# Mutations in a minibinder against a Brumimicrobium DUF7793 protein

The target was a DUF7793 domain-containing protein from Brumimicrobium.

Target sequence: MKVIVKKSLGYADVTIYDNDIFHTHVLSAKPLTLEQAKEITNFRMTNMKGRKALMLSTGEDRYIIPTQEALDYIQSTNRAATVKGDAFVIKSLSQRLFIKTVNNLRKMQTPVSFFASNQKAIDWLLRIKS

Starting binder sequence: MKKKKKLMKMIKKEIKKIVNRLVDKEFEKIENGDGDDSDFDLDGFDLEEAREEAKKELREYKIKQLLRKLN

Modelled complex:
């Protein structure tokens, strides 16, 4: 897959690929804030021009749950209308156990799945693209 | 003051029980091969350490969320 556009936000790097994958790579060790979630969404909506995104989420070491305000925003009906699914790459077994037991992910209005590798996450996203 | 501190201790104890049950349930799914965890390589993991780390992190998260609701 080929990069169409890429932007460094400091707390995260965001990349749009030619297969509609929107990759957010989180660099910050702090919970994503509402303002940051809006910045990522604005970038995505501006550059994807109405196409629905296949969301790929990765991080450096640990998955850090966003602030509650950011979670409310990403779980909204308005966001769900612009997203086909969310794939999270989580390599740590303890982190996977933690995230699967956190009640917040049950509130996502999109298909959500978890993977230990980027490639398996991408494969899953492309299967739901249609 | 003492009643509020005692109540918080009781709440934290109940959170610990709930967290232990939830994490153990998810861990059993992983050990049994159930669910979507097939892409984790379990060889070389200290499974007990991973389970205990998840419990600690979930307890801290649940307590933090409760304290935010009390403000």

All structures and binding outcomes here were computed, and none was checked by experiment.

Design 1. The mutation E57R replaced a glutamate in the binder's second helix that formed a salt bridge with target Arg62, hydrogen-bonded to Gln95 and lay against Phe98. The result was a large predicted gain over the starting binder, making this design the incumbent. Arginine kept the Gln95 and Phe98 contacts without the salt bridge, which was evidently dispensable. Binder Ile30, Asp36 and Phe40 gained contacts while binder Gln65 and Arg68 lost polar ones, so the benefit may have come from a broader resettling of the interface.

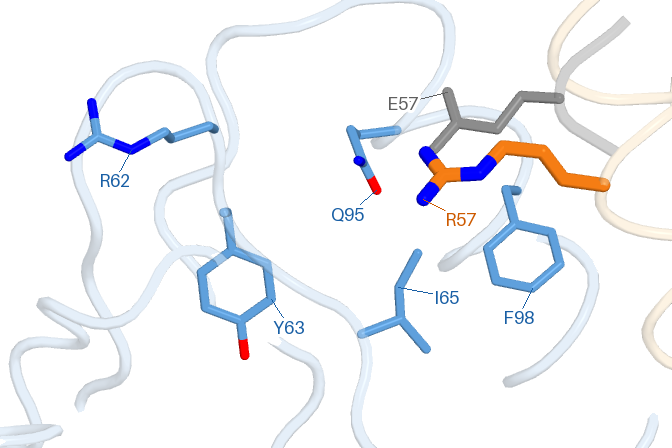
E57R with target Arg62, Gln95 and Phe98, showing the old side chain in gray, the new one in orange and target residues in blue. Each close-up shows one of several predicted models, with close polar atoms joined by dashes; the text counts only contacts that most of the models share.

Design 2. A50I and Y61H both altered the second helix. Binder Ala50 had rested on target Leu93 and Ser94, while binder Tyr61 touched target Gln68, Phe98 and Val102 and hydrogen-bonded to Gln68 and Arg106. The design scored far below the incumbent and could not be placed reliably on the target. Isoleucine may have crowded a tight site, or the smaller, more polar histidine may have covered the hydrophobic surface poorly.

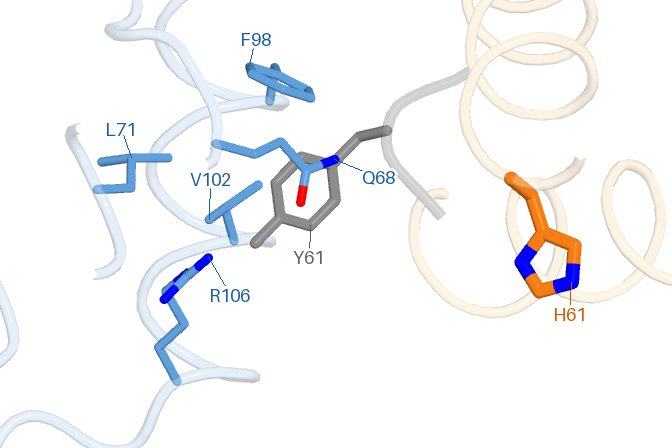
Y61H, overlaid on the earlier pose, with target Gln68, Phe98, Val102 and Arg106.

Design 3. I30L changed a first-helix residue lying against target Leu93, Arg96 and Leu97, and A50G removed the methyl group that met Leu93 and Ser94. The modelled interaction became much weaker, with no dependable binding geometry. Glycine may have loosened the second helix, or leucine's different branching may have fitted badly.

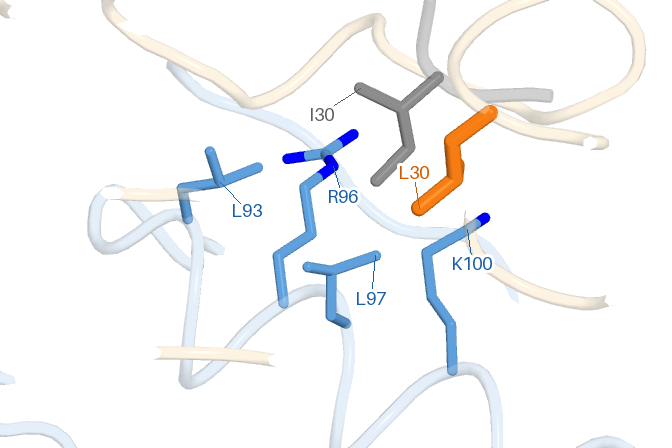
I30L, superimposed on the earlier pose, with target Leu93, Arg96 and Leu97.

Design 4. Q65E and R68Y lay near the end of the second helix. Binder Gln65 had only grazed target Gln68 and Arg106, whereas binder Arg68 contacted target Gln68 and formed a salt bridge with Asp72. The pair was expected to enhance affinity and was carried forward. The glutamate lay against target Gln68 and paired with Arg106, while the tyrosine covered Gln68 and Glu69 and hydrogen-bonded to Asp72. The new charge pairing, the broad ring or both could have helped.

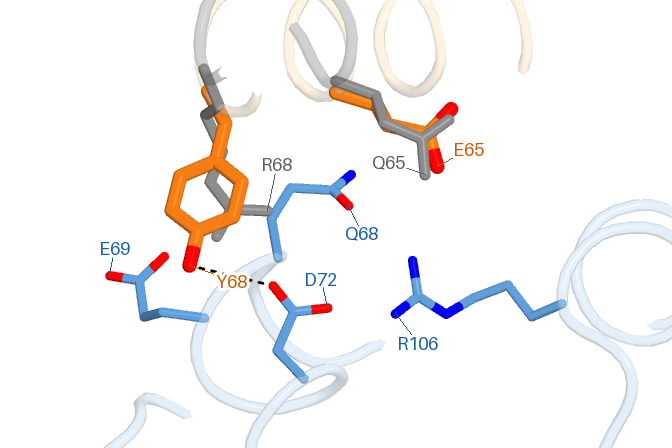
Q65E and R68Y with target Gln68, Glu69, Asp72 and Arg106.

Design 5. E26Y replaced a first-helix glutamate that touched target Leu97, formed a salt bridge with Lys100 and hydrogen-bonded to Asn104. D36E lengthened a loop residue hydrogen-bonded to target Ser113. A large predicted loss followed, and the binder's position became uncertain. A rigid ring may have suited the polar site poorly, or the longer acid may have disturbed the loop.

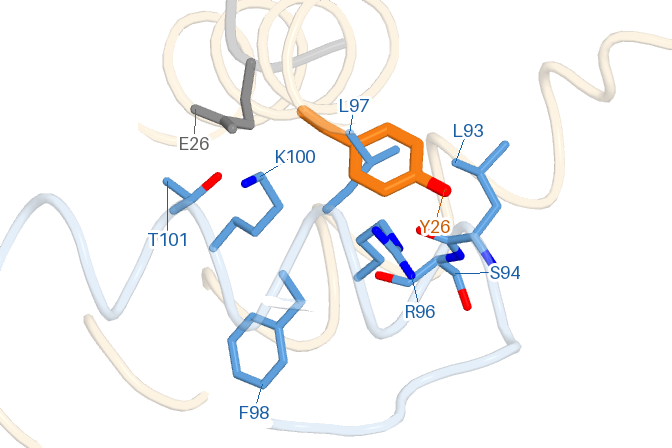
E26Y, overlaid on the earlier pose, with target Leu97, Lys100 and Thr101.

Design 6. D37Y replaced a loop aspartate that formed salt bridges with target Arg96 and Lys100. Y61F removed the hydroxyl from a ring that touched target Gln68, Phe98 and Val102 and hydrogen-bonded to Arg106. The modelled interaction grew stronger, and this design became the incumbent. Binder Tyr37 lay across target Leu93, Arg96 and Leu97, and binder Phe61 nestled among target Ile65, Leu71, Phe98 and Val102. Both traded polar bonds for nonpolar packing, which plausibly suited these hydrophobic patches, although their shares could not be separated. Elsewhere, binder Glu26 lost its salt bridge to target Lys100, and binder Lys29 came near that same positive charge.

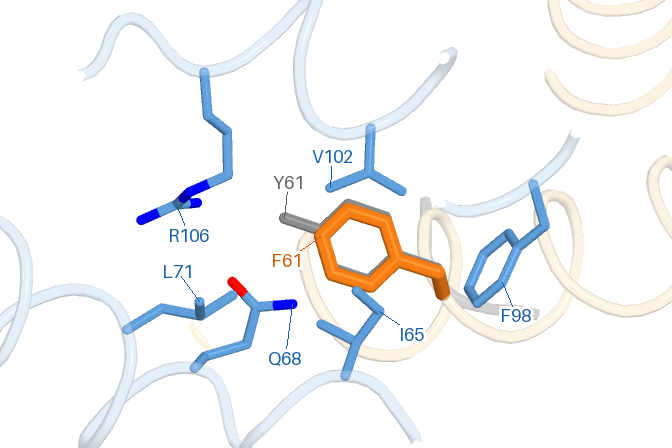
Y61F with target Ile65, Leu71, Phe98, Val102 and Arg106.

Design 7. V23S altered a first-helix valine in marginal contact with target Thr101, and E53R reversed the charge of a second-helix residue resting on Ser94. The design was expected to reduce affinity sharply and yielded no reliable pose. The modest original contacts did not explain so large an effect, though a positive charge may have been unwelcome near this lysine- and arginine-bearing face.

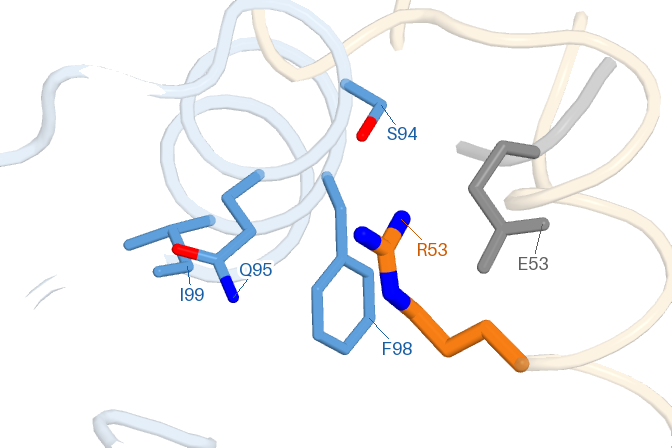
E53R, superimposed on the earlier pose, with target Ser94, Gln95 and Phe98.

Design 8. Y68S alone replaced the binder tyrosine that covered target Gln68 and Glu69 and hydrogen-bonded to Asp72. It scored below the incumbent. Serine only brushed target Gln68, suggesting that a hydroxyl was of little use without the ring's reach and surface.

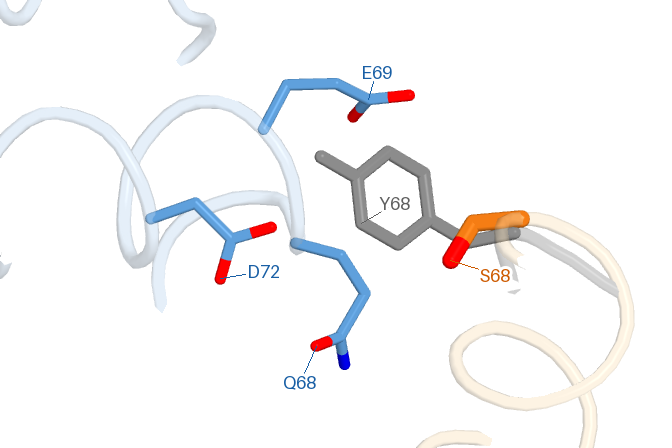
Y68S with target Gln68, Glu69 and Asp72.

Design 9. E26D shortened the binder side chain that touched target Lys100 and hydrogen-bonded to Asn104. E65R reversed the charge of the residue that met target Gln68 and paired with Arg106. The predicted loss was large, and no trustworthy complex emerged. Aspartate may have fallen short of Asn104, and the new arginine could have been repelled by Arg106.

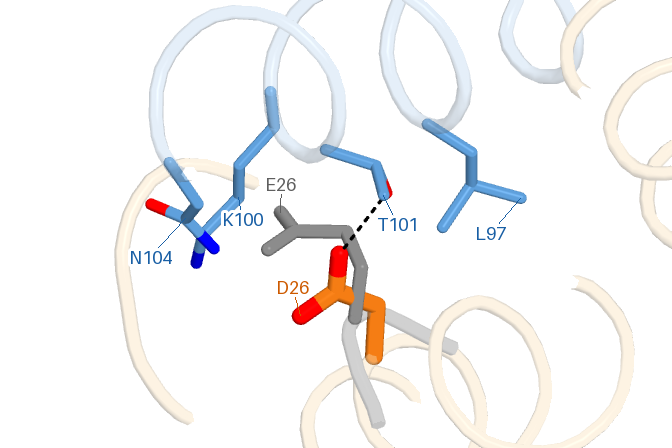
E26D with target Lys100 and Asn104.

Design 10. F45R exchanged a loop phenylalanine that lay against target Leu93. The modelled interaction weakened. Arginine made no consistent contact with the target, probably because a charged side chain was a poor partner for leucine.

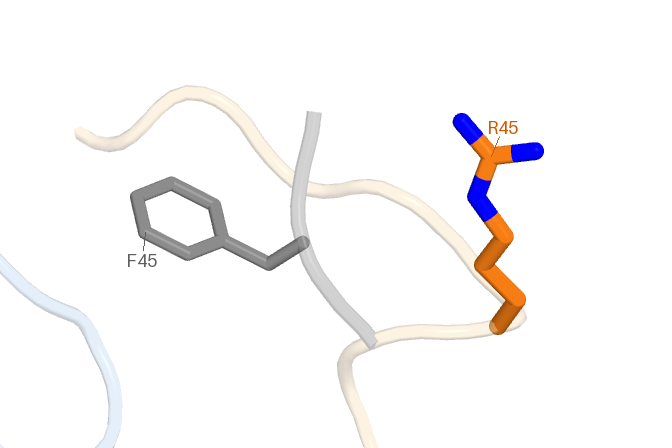
F45R, with the old binder overlaid on the new pose and no target residue near enough to draw.

Design 11. D39I replaced a loop aspartate that formed a salt bridge with target Arg96 and a hydrogen bond to the backbone of Ala116. F61M replaced the ring seated among target Ile65, Leu71, Phe98 and Val102. The design scored far below the incumbent, with its placement unresolved. Isoleucine could supply neither polar bond, and flexible methionine may have filled the hydrophobic site less well than a ring.

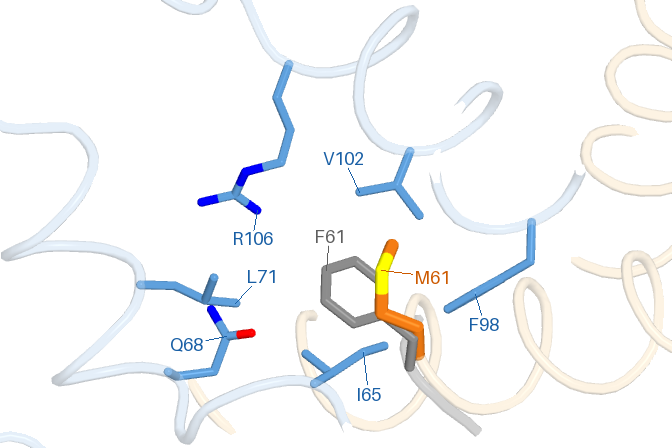
F61M with target Ile65, Leu71, Phe98 and Val102.

Design 12. F45V shrank the loop residue touching target Leu93, and A50S added a hydroxyl to the helix residue touching Leu93 and Ser94. Predicted affinity was essentially unchanged, so the incumbent stayed. Both new residues kept those contacts. Unless opposing effects cancelled, binder position 45 needed nonpolar character more than a ring, and position 50 accepted another small side chain.

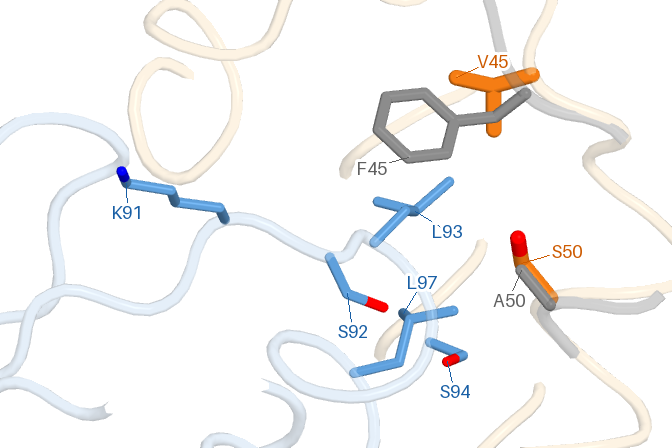
F45V and A50S with target Leu93 and Ser94.

Design 13. F40M changed a loop residue that contacted target Lys91, Ser92, Leu93 and Arg96, and R57S shortened the second-helix residue lying on Phe98. The pair brought a predicted gain and was carried forward. Methionine kept the Leu93 and Arg96 contacts, serine still met Phe98, and binder Phe45 now reached target Ser92. The contacts offered no clear reason for the gain. With design 1, the result suggested that position 57 had benefited more from losing glutamate than from acquiring a positive charge.

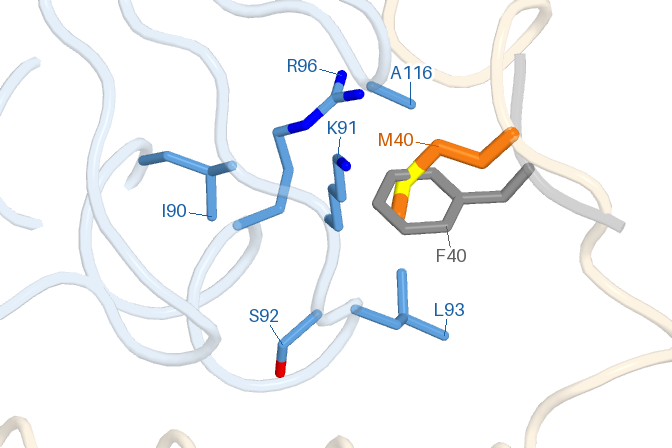
F40M with target Lys91, Ser92, Leu93 and Arg96.

Design 14. M8L and F27L both fell in the first helix, where Met8 had no lasting target contact and Phe27 rested on target Leu97. The design was expected to reduce affinity. Binder Leu8 remained out of contact and Leu27 still touched target Leu97, but binder Ile30 lost its contact with target Leu93. The ring may have supported neighboring packing, although an effect of M8L could not be excluded.

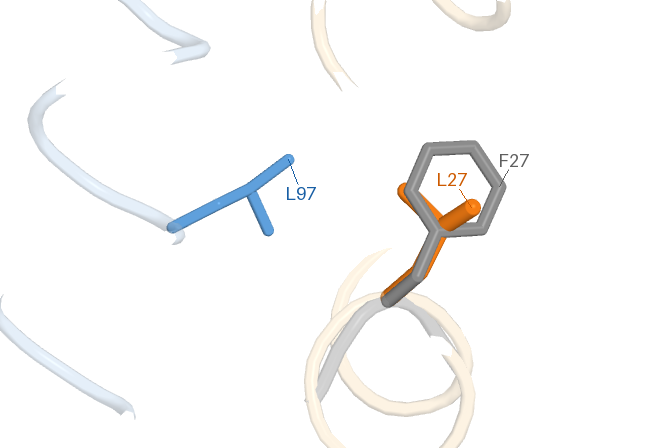
F27L with target Leu97.

Design 15. I30M replaced the first-helix isoleucine touching target Leu93, and R51D reversed the charge of a second-helix residue that just reached Leu97. The modelled interaction became far weaker. The binder shifted, with Met30 on target Leu93 and Ser94, and Asp51 hydrogen-bonded to target Tyr63 and Ser92. Binder Leu22 lost target Leu105, and binder Glu26 lost target Lys100 and Asn104. The new contacts apparently did not compensate for displacing the first helix.

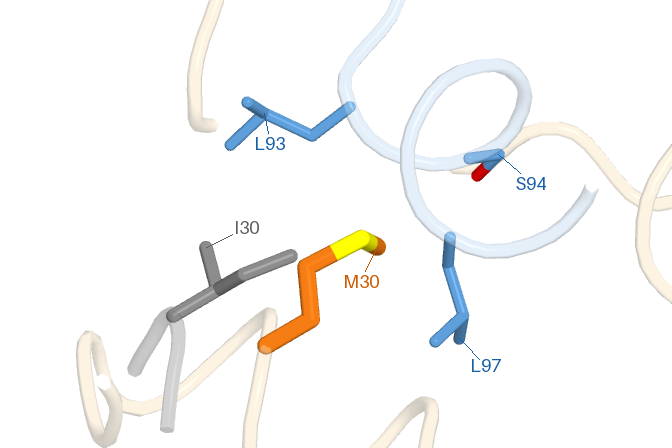
I30M, with the old binder overlaid on the new pose, beside target Leu93, Ser94 and Leu97.

Design 16. L42H replaced a loop leucine lying against target Leu93, and L47K replaced a second-helix leucine that only skimmed it. The design scored below the incumbent. Histidine held no stable target contact, and lysine remained peripheral. As in design 10, thinning the nonpolar cover around Leu93 was a likely cause.

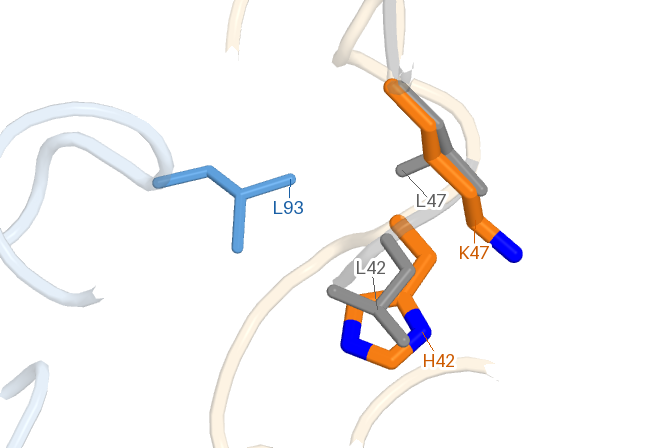
L42H and L47K with target Leu93.

Design 13 was the best overall, with a confidently modelled interface and a large predicted gain over the start. It carried D37Y, F40M, E57S (by way of arginine), Y61F, Q65E and R68Y.

Final binder sequence: MKKKKKLMKMIKKEIKKIVNRLVDKEFEKIENGDGDYSDMDLDGFDLEEAREEAKKSLREFKIKELLYKLN

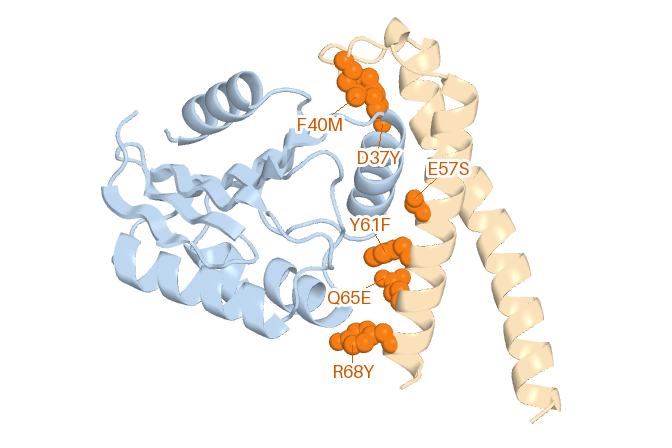
The final complex, with the target in pale blue, the binder in pale orange and side chains that differ from the start as orange spheres.

The predictions favored nonpolar coverage of two target patches. Around target Leu93 and Leu97, this came from binder Phe27, Ile30, Tyr37, Met40, Leu42 and Phe45, with valine apparently acceptable at 45 and a small alanine or serine at 50. Around target Phe98, it came from binder Ala54, Leu58 and Phe61, whose ring also reached target Ile65, Leu71 and Val102. Serine sufficed at binder position 57.

At the edges, the favored binder offered Glu26 to target Asn104, Asp36 to Lys100, Asp39 to Arg96 and Glu65 to Arg106, with a tyrosine at binder position 68 reaching target Asp72. The clearest changes to avoid were arginine at 45 and serine at 68, each tested alone. Paired mutations also argued, less directly, against polar residues at 42 and 47, glycine or isoleucine at 50, arginine at 53 or 65, loss of the ring at 27, histidine or methionine at 61, and replacement of Glu26, Ile30 or Asp39.